The target is a thioesterase from a Flavobacteriales bacterium. The site is a stretch of β-sheet with its neighboring loops and helices, and the binder is a nanobody (VHH), numbered sequentially along its chain rather than by an antibody scheme.

Target sequence: MYQKTHTEFFRIRYGETDRMGYAYYGHYAEFFEVARVEFLRKAGLSYKELEERGFLLPVYSYNVKFYKPAFYDDVITVEVKLTEVKASRLVFGYKTFNQDGIQLNEAQTTLVMVSKENGKPTRIPVFFRKLIFGE

Starting nanobody: QVQLQESGGGLVQAGGSLRLSCAASGRTFSTVAMGWFRQAPGTEREFVAAIYWDSGFTYYADSVKGRFTISIDKAKNTVYLQMNSLKPEDTAVYYCAALVERGYRLTFGYWGQGTQVTVSS

The two are predicted to dock like this:
Amino acid sequence: MYQKTHTEFFRIRYGETDRMGYAYYGHYAEFFEVARVEFLRKAGLSYKELEERGFLLPVYSYNVKFYKPAFYDDVITVEVKLTEVKASRLVFGYKTFNQDGIQLNEAQTTLVMVSKENGKPTRIPVFFRKLIFGE
Amino acid sequence: QVQLQESGGGLVQAGGSLRLSCAASGRTFSTVAMGWFRQAPGTEREFVAAIYWDSGFTYYADSVKGRFTISIDKAKNTVYLQMNSLKPEDTAVYYCAALVERGYRLTFGYWGQGTQVTVSS
């Protein structure tokens, strides 16, 4: 459950590169978001369904260590997994590889479960725990 | 259009081995990678392994690393999954899938019908 890993694949498009020809570092936030959203969707919970149930899952912190660049037209593999669960927080870890198997970066996002009703952090609800953790 | 046909599934004892095959036909030239997925009853389909068509680089789910090996024979347009040290937890329908570019997205857009693998204790 906790160790469940999800993988997404992206082709680096011309518009995603900077003047140096590298995938612009800011676009990795989008790649990681797609991977995280699909992780949850595959576990049975879309972000839309979470919102319909009265919850939001905003990012609290985001960090990336960049090892090597990706270039235009590279195909990258983004691996995402849930690494920590706290009362109101989820931590996801990411690793990115190019088509030759070279690790390009590693990253972490911390998200906070927030109630739509009052805009404040709240405990991760039971339905979420059952779907994502099997509890 | 890419058509995928799996074969090689069956019943095997725990600790045993099976080799799955997936024959690809049709317009395969746009395939970026081939993958294997599996689905046990009452669960969502999960990623098992992928191989990049051009480079041959492989990627594995943690649950199968060291036990499963994905490979391709480009001349036959066939991808293989060698499954060793099988466990009852590996029991599932195994699906072959092709990763293709659709617009600006890469998706597993073509799937086989699946082949049943059952691992008995």

At the start, the nanobody's CDR3 loop gathers around the target's Phe9 and reaches Arg11 and Arg13. CDR2 covers the target's strand residues Val75, Thr77 and Phe97 and its loop from Gln99 to Gly101. Nothing here is measured in a lab: the structures and the effect of every swap are computed predictions. Each design is compared with the baseline, the best design up to that point.

We begin with glycine in place of Arg102, a CDR3 residue with no lasting contact with the target. Predicted binding is essentially unchanged, so the starting nanobody remains the baseline. The glycine makes no steady contact either, although the binder's Arg105 now meets target Phe10, and its Leu106 forms a backbone hydrogen bond with target Phe9.

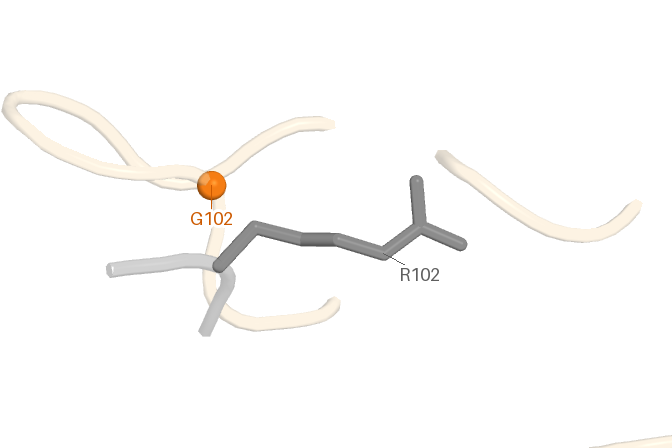
Glycine (orange) in place of Arg102 (gray), with target residues, blue in these close-ups, too distant to be drawn. Each close-up shows one of several predicted models, with close polar atoms joined by dashes; the text follows the consensus of the predictions, so the two can differ.

The next design has aspartate in place of Phe29, in CDR1, which also has no steady partner on the target. The complex is predicted to be about as stable as before, and the swap is set aside. The variant's placement is uncertain, so we learn little about the aspartate.

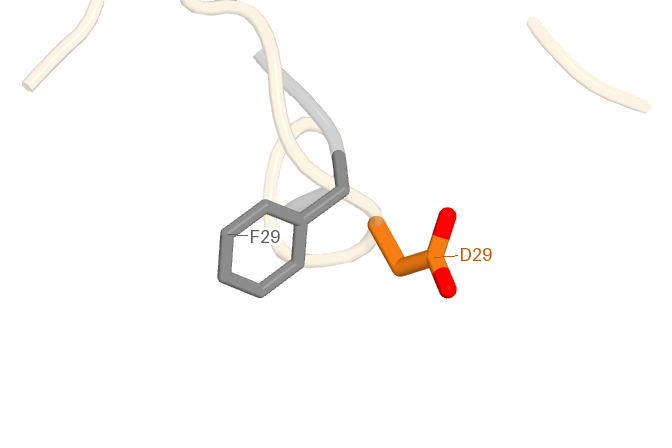
Aspartate in place of Phe29, with no target residue near enough to show.

Now consider arginine in place of Phe57, a CDR2 ring lying against the target's Gln99, Asp100 and Gly101. This swap is predicted to weaken binding. No reliable arrangement of the complex emerges, but a flat ring plausibly suits this loop better than a flexible, charged chain, even with an aspartate nearby.

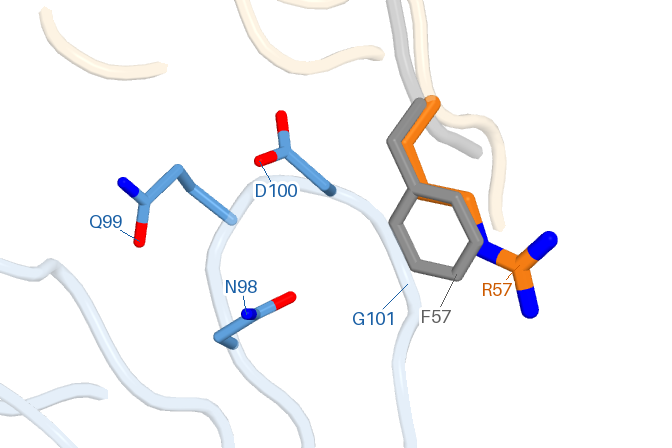
Arginine in place of Phe57, beside the target's Asn98, Gln99, Asp100 and Gly101.

In CDR3, leucine in place of Tyr104 changes a residue that rests on the target's Arg13. Predicted binding stays about level, and the baseline stands. The leucine's contacts cannot be assigned with confidence, though the result suggests that the ring contributes little in this setting.

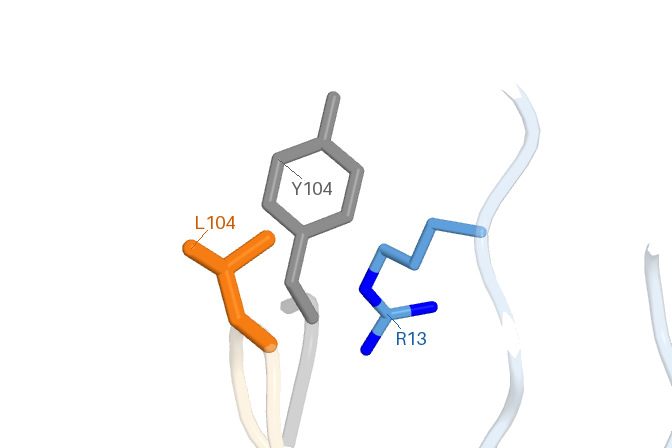
Leucine in place of Tyr104, near the target's Arg13.

Take aspartate in place of Leu106, the CDR3 residue nestled among the target's Phe9, Phe10, Arg11 and Val75. The change is predicted to destabilize the complex. The new geometry is unresolved, but a likely cost is that a carboxylate must shed water to enter a largely nonpolar patch.

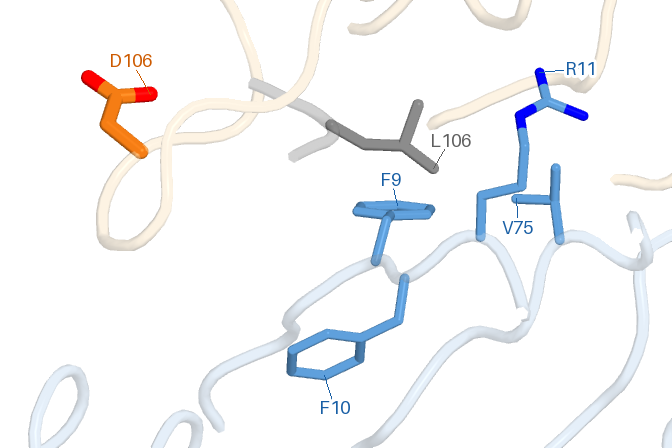
Aspartate in place of Leu106, overlaid on the earlier pose with target Phe9, Phe10, Arg11 and Val75.

Another design puts aspartate in place of Tyr52. This CDR2 tyrosine touches the target's Phe9, Val75 and Gln99 and hydrogen-bonds to its Thr77. Binding is predicted to weaken. Without a dependable structure, we can only infer that a short, charged side chain fails to cover the surface the ring occupies.

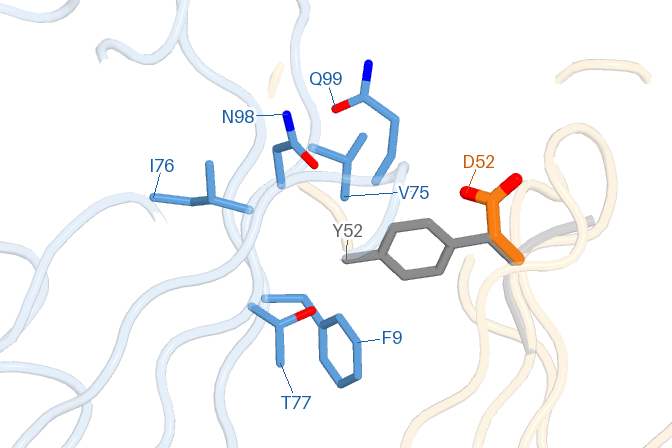
Aspartate in place of Tyr52, overlaid on the earlier pose near target Phe9, Val75, Thr77 and Gln99.

Two swaps now come together: lysine in place of Ser55 and glutamate in place of Leu106. The CDR2 serine hydrogen-bonds to the backbone of target Gln99, while the leucine fills the patch beside target Phe9. The pair is predicted to destabilize the complex. Neither new residue can be placed reliably. An acid at position 106 is a reasonable suspect, given the aspartate result, but the two effects cannot be separated.

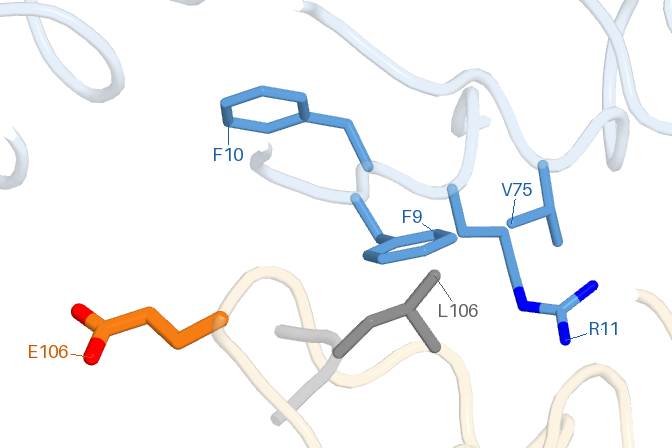
Glutamate in place of Leu106, among the target's Phe9, Phe10, Arg11 and Val75.

What about arginine in place of Phe108, a CDR3 ring whose only partner is the target's Phe9? It is predicted to weaken binding. Where the arginine settles is unclear, though losing contact between two aromatic rings is a plausible cause.

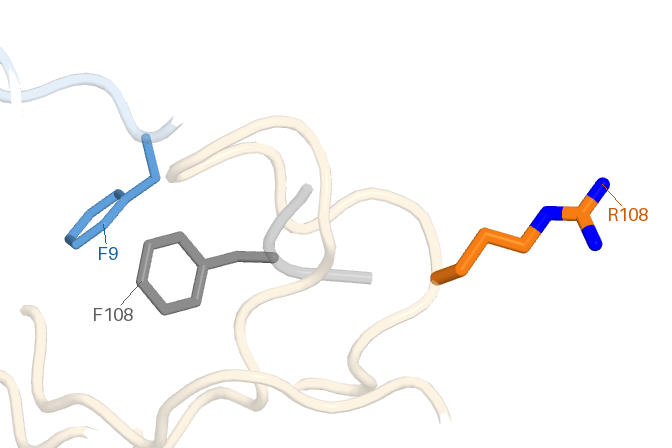
Arginine in place of Phe108, overlaid on the earlier pose beside target Phe9.

The following design has tryptophan in place of both Phe57 and Phe108, which meet the target's Gln99 loop and Phe9, respectively. Together the swaps are predicted to strengthen binding, and this design becomes the baseline. Trp57 keeps the loop contacts and adds target Phe97, while Trp108 stays on target Phe9. Larger rings probably bury more surface, but neither swap can take the credit alone.

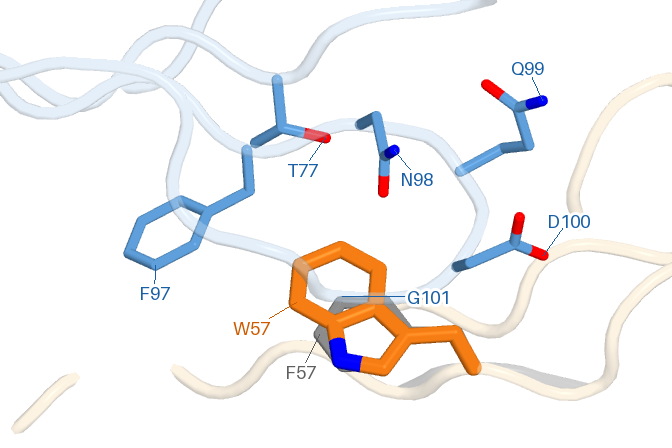
Tryptophan in place of Phe57, with the target's Thr77 and Phe97 through Gly101.

From this baseline, tyrosine in place of Trp57 alters the residue spanning the target's Phe97, Gln99, Asp100 and Gly101. The swap is predicted to destabilize the complex. The tyrosine's contacts are uncertain, but being aromatic is apparently not enough, and the breadth of tryptophan's double ring may matter.

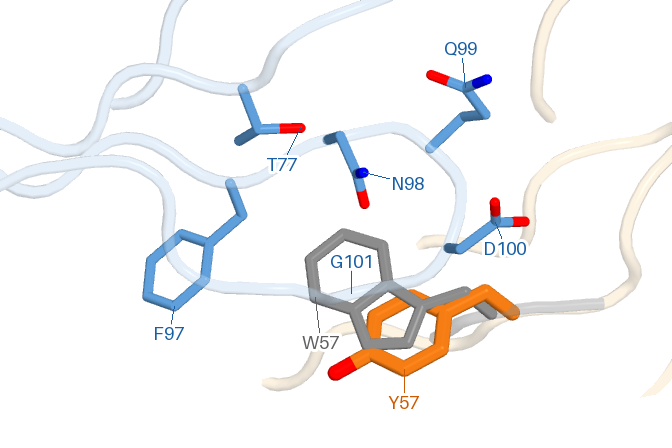
Tyrosine in place of Trp57, with the target's Thr77 and Phe97 through Gly101.

Aspartate in place of Trp57 changes the same contact with target Phe97 and the adjoining loop. Binding is predicted to weaken greatly, so the tryptophan stays. There is no trustworthy pose to inspect, but aspartate removes the ring altogether and may also repel the target's Asp100.

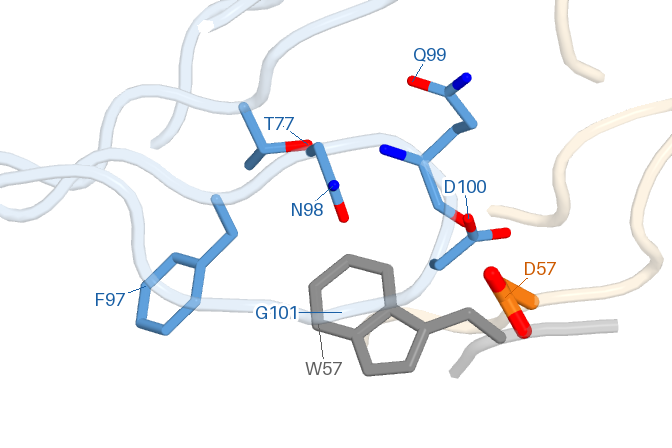
Aspartate in place of Trp57, with the target's Thr77 and Phe97 through Gly101.

Next comes tryptophan in place of Tyr52. In this baseline the tyrosine lies against target Phe9, Val75 and Gln99, with hydrogen bonds to Thr77 and the Val75 backbone. Predicted stability is much the same, and the swap is not kept. Trp52 retains Phe9 and Gln99 but loses Val75 and both hydrogen bonds. Elsewhere in the binder, Trp57 gains target Thr77, Tyr59 stops packing against target Glu79, and Leu106 leaves target Arg11. The tyrosine's hydrogen bonds therefore seem dispensable.

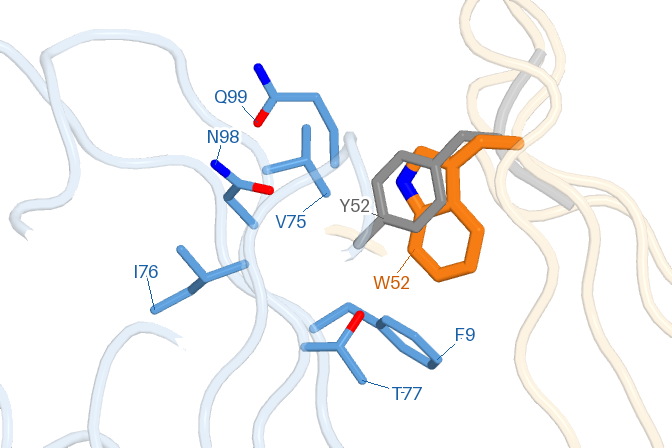
Tryptophan in place of Tyr52, near the target's Phe9, Val75, Thr77 and Gln99.

Phenylalanine in place of Tyr52 removes just the hydroxyl that makes those bonds. This is predicted to stabilize the complex, and Phe52 joins the two tryptophans in the baseline. The ring keeps target Phe9, Val75 and Gln99. Again the binder's Trp57 gains target Thr77, and its Tyr59 loses packing with target Glu79. Perhaps the hydroxyl's bonds do not repay the cost of burying it, and phenylalanine avoids that cost while keeping the Val75 contact that tryptophan gives up.

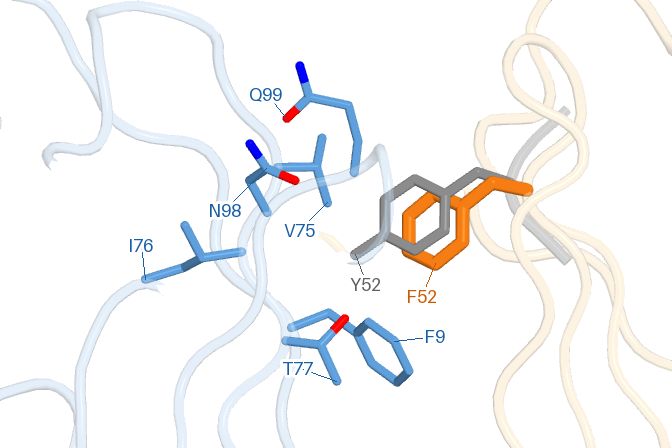
Phenylalanine in place of Tyr52, near the target's Phe9, Val75, Thr77 and Gln99.

With arginine in place of Ser55, we return to the residue bonded to the backbone of target Gln99. The swap is predicted to weaken binding and is dropped. Arg55 lies against target Gln99 and Asp100 and forms a salt bridge with the latter, but the backbone hydrogen bond is gone, and the binder's Leu106 loses target Arg11. A salt bridge from a long, mobile side chain may be a poor trade for a short, well-placed hydrogen bond.

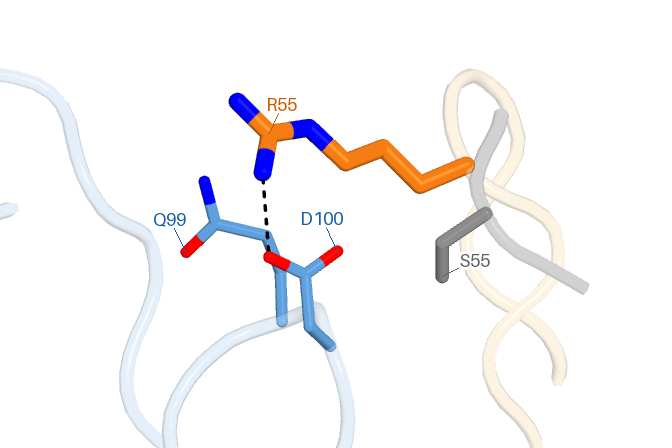
Arginine in place of Ser55, beside the target's Gln99 and Asp100.

Glycine in place of Arg102 now appears alongside Phe52, Trp57 and Trp108, with the arginine still lacking a steady partner. Here it is predicted to strengthen binding, and it enters the baseline. Gly102 has no lasting contact itself, but the binder's Tyr104 gains target Phe10 and Phe31, and its Arg105 gains target Glu8. Glycine's flexible backbone may let CDR3 settle more closely. Since the same swap is neutral in the starting nanobody, the benefit seems to depend on the other changes.

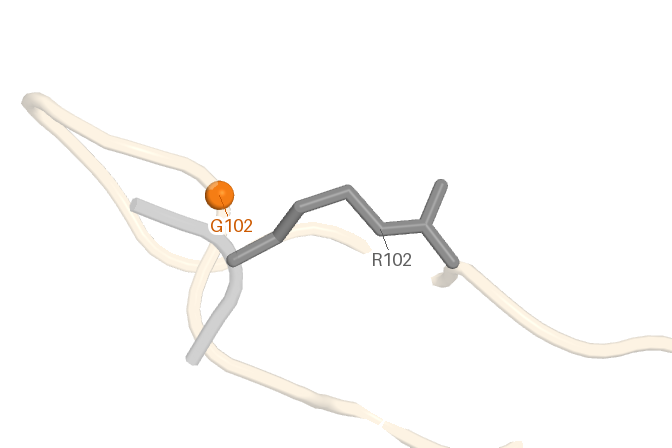
Glycine in place of Arg102, with no target residue close enough to appear.

Consider tyrosine in place of Leu106, which touches target Phe9, Phe10, Arg11 and Val75 and pairs its backbone with that of Phe9. The swap is predicted to destabilize the complex severely. Tyr106 keeps all those contacts, yet the binder's Val32, Glu101 and Arg105 lose their packing against target Val75, Arg11 and Glu38, respectively. The bulkier ring probably wedges the surrounding interface apart.

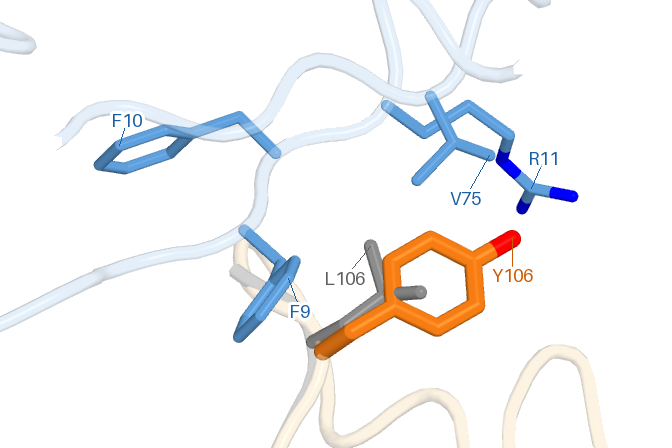
Tyrosine in place of Leu106, among the target's Phe9, Phe10, Arg11 and Val75.

The best design overall carries phenylalanine in place of Tyr52, tryptophan in place of Phe57 and Phe108, and glycine in place of Arg102. Relative to the start, these swaps are predicted to strengthen binding greatly.

Final nanobody: QVQLQESGGGLVQAGGSLRLSCAASGRTFSTVAMGWFRQAPGTEREFVAAIFWDSGWTYYADSVKGRFTISIDKAKNTVYLQMNSLKPEDTAVYYCAALVEGGYRLTWGYWGQGTQVTVSS

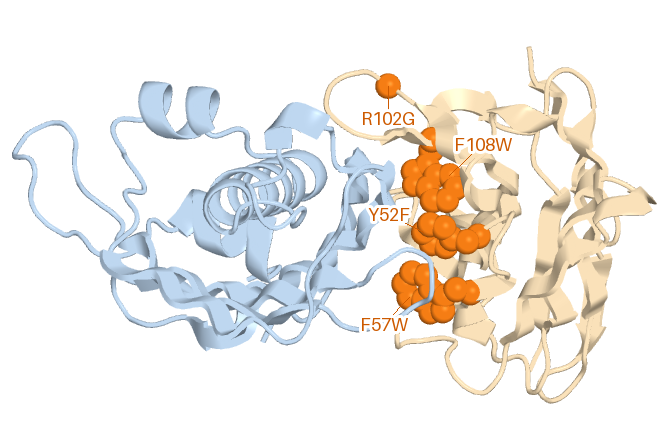
The whole final complex, with the target pale blue, the binder pale orange and the side chains that differ from the start as orange spheres.

For this target, the predictions favor a fitted nonpolar cluster around its Phe9 and Val75: a plain phenyl ring at binder position 52, leucine at 106 and an aromatic ring at 108. Against the target's Phe97 and the following loop, they favor a broad tryptophan at 57 and a small hydrogen-bonding serine at 55.

With those in place, glycine at 102 is favored, apparently helping the binder's Tyr104 and Arg105 lie against the target. Modelled salt bridges join binder Arg105 to target Glu8 and Glu38, binder Glu101 to target Arg11, and binder Asp62 to target Lys81, although no swap tests them directly. The choices to avoid are aspartate at 52, 57 or 106, arginine at 55, 57 or 108, and tyrosine at 57 or, especially, 106.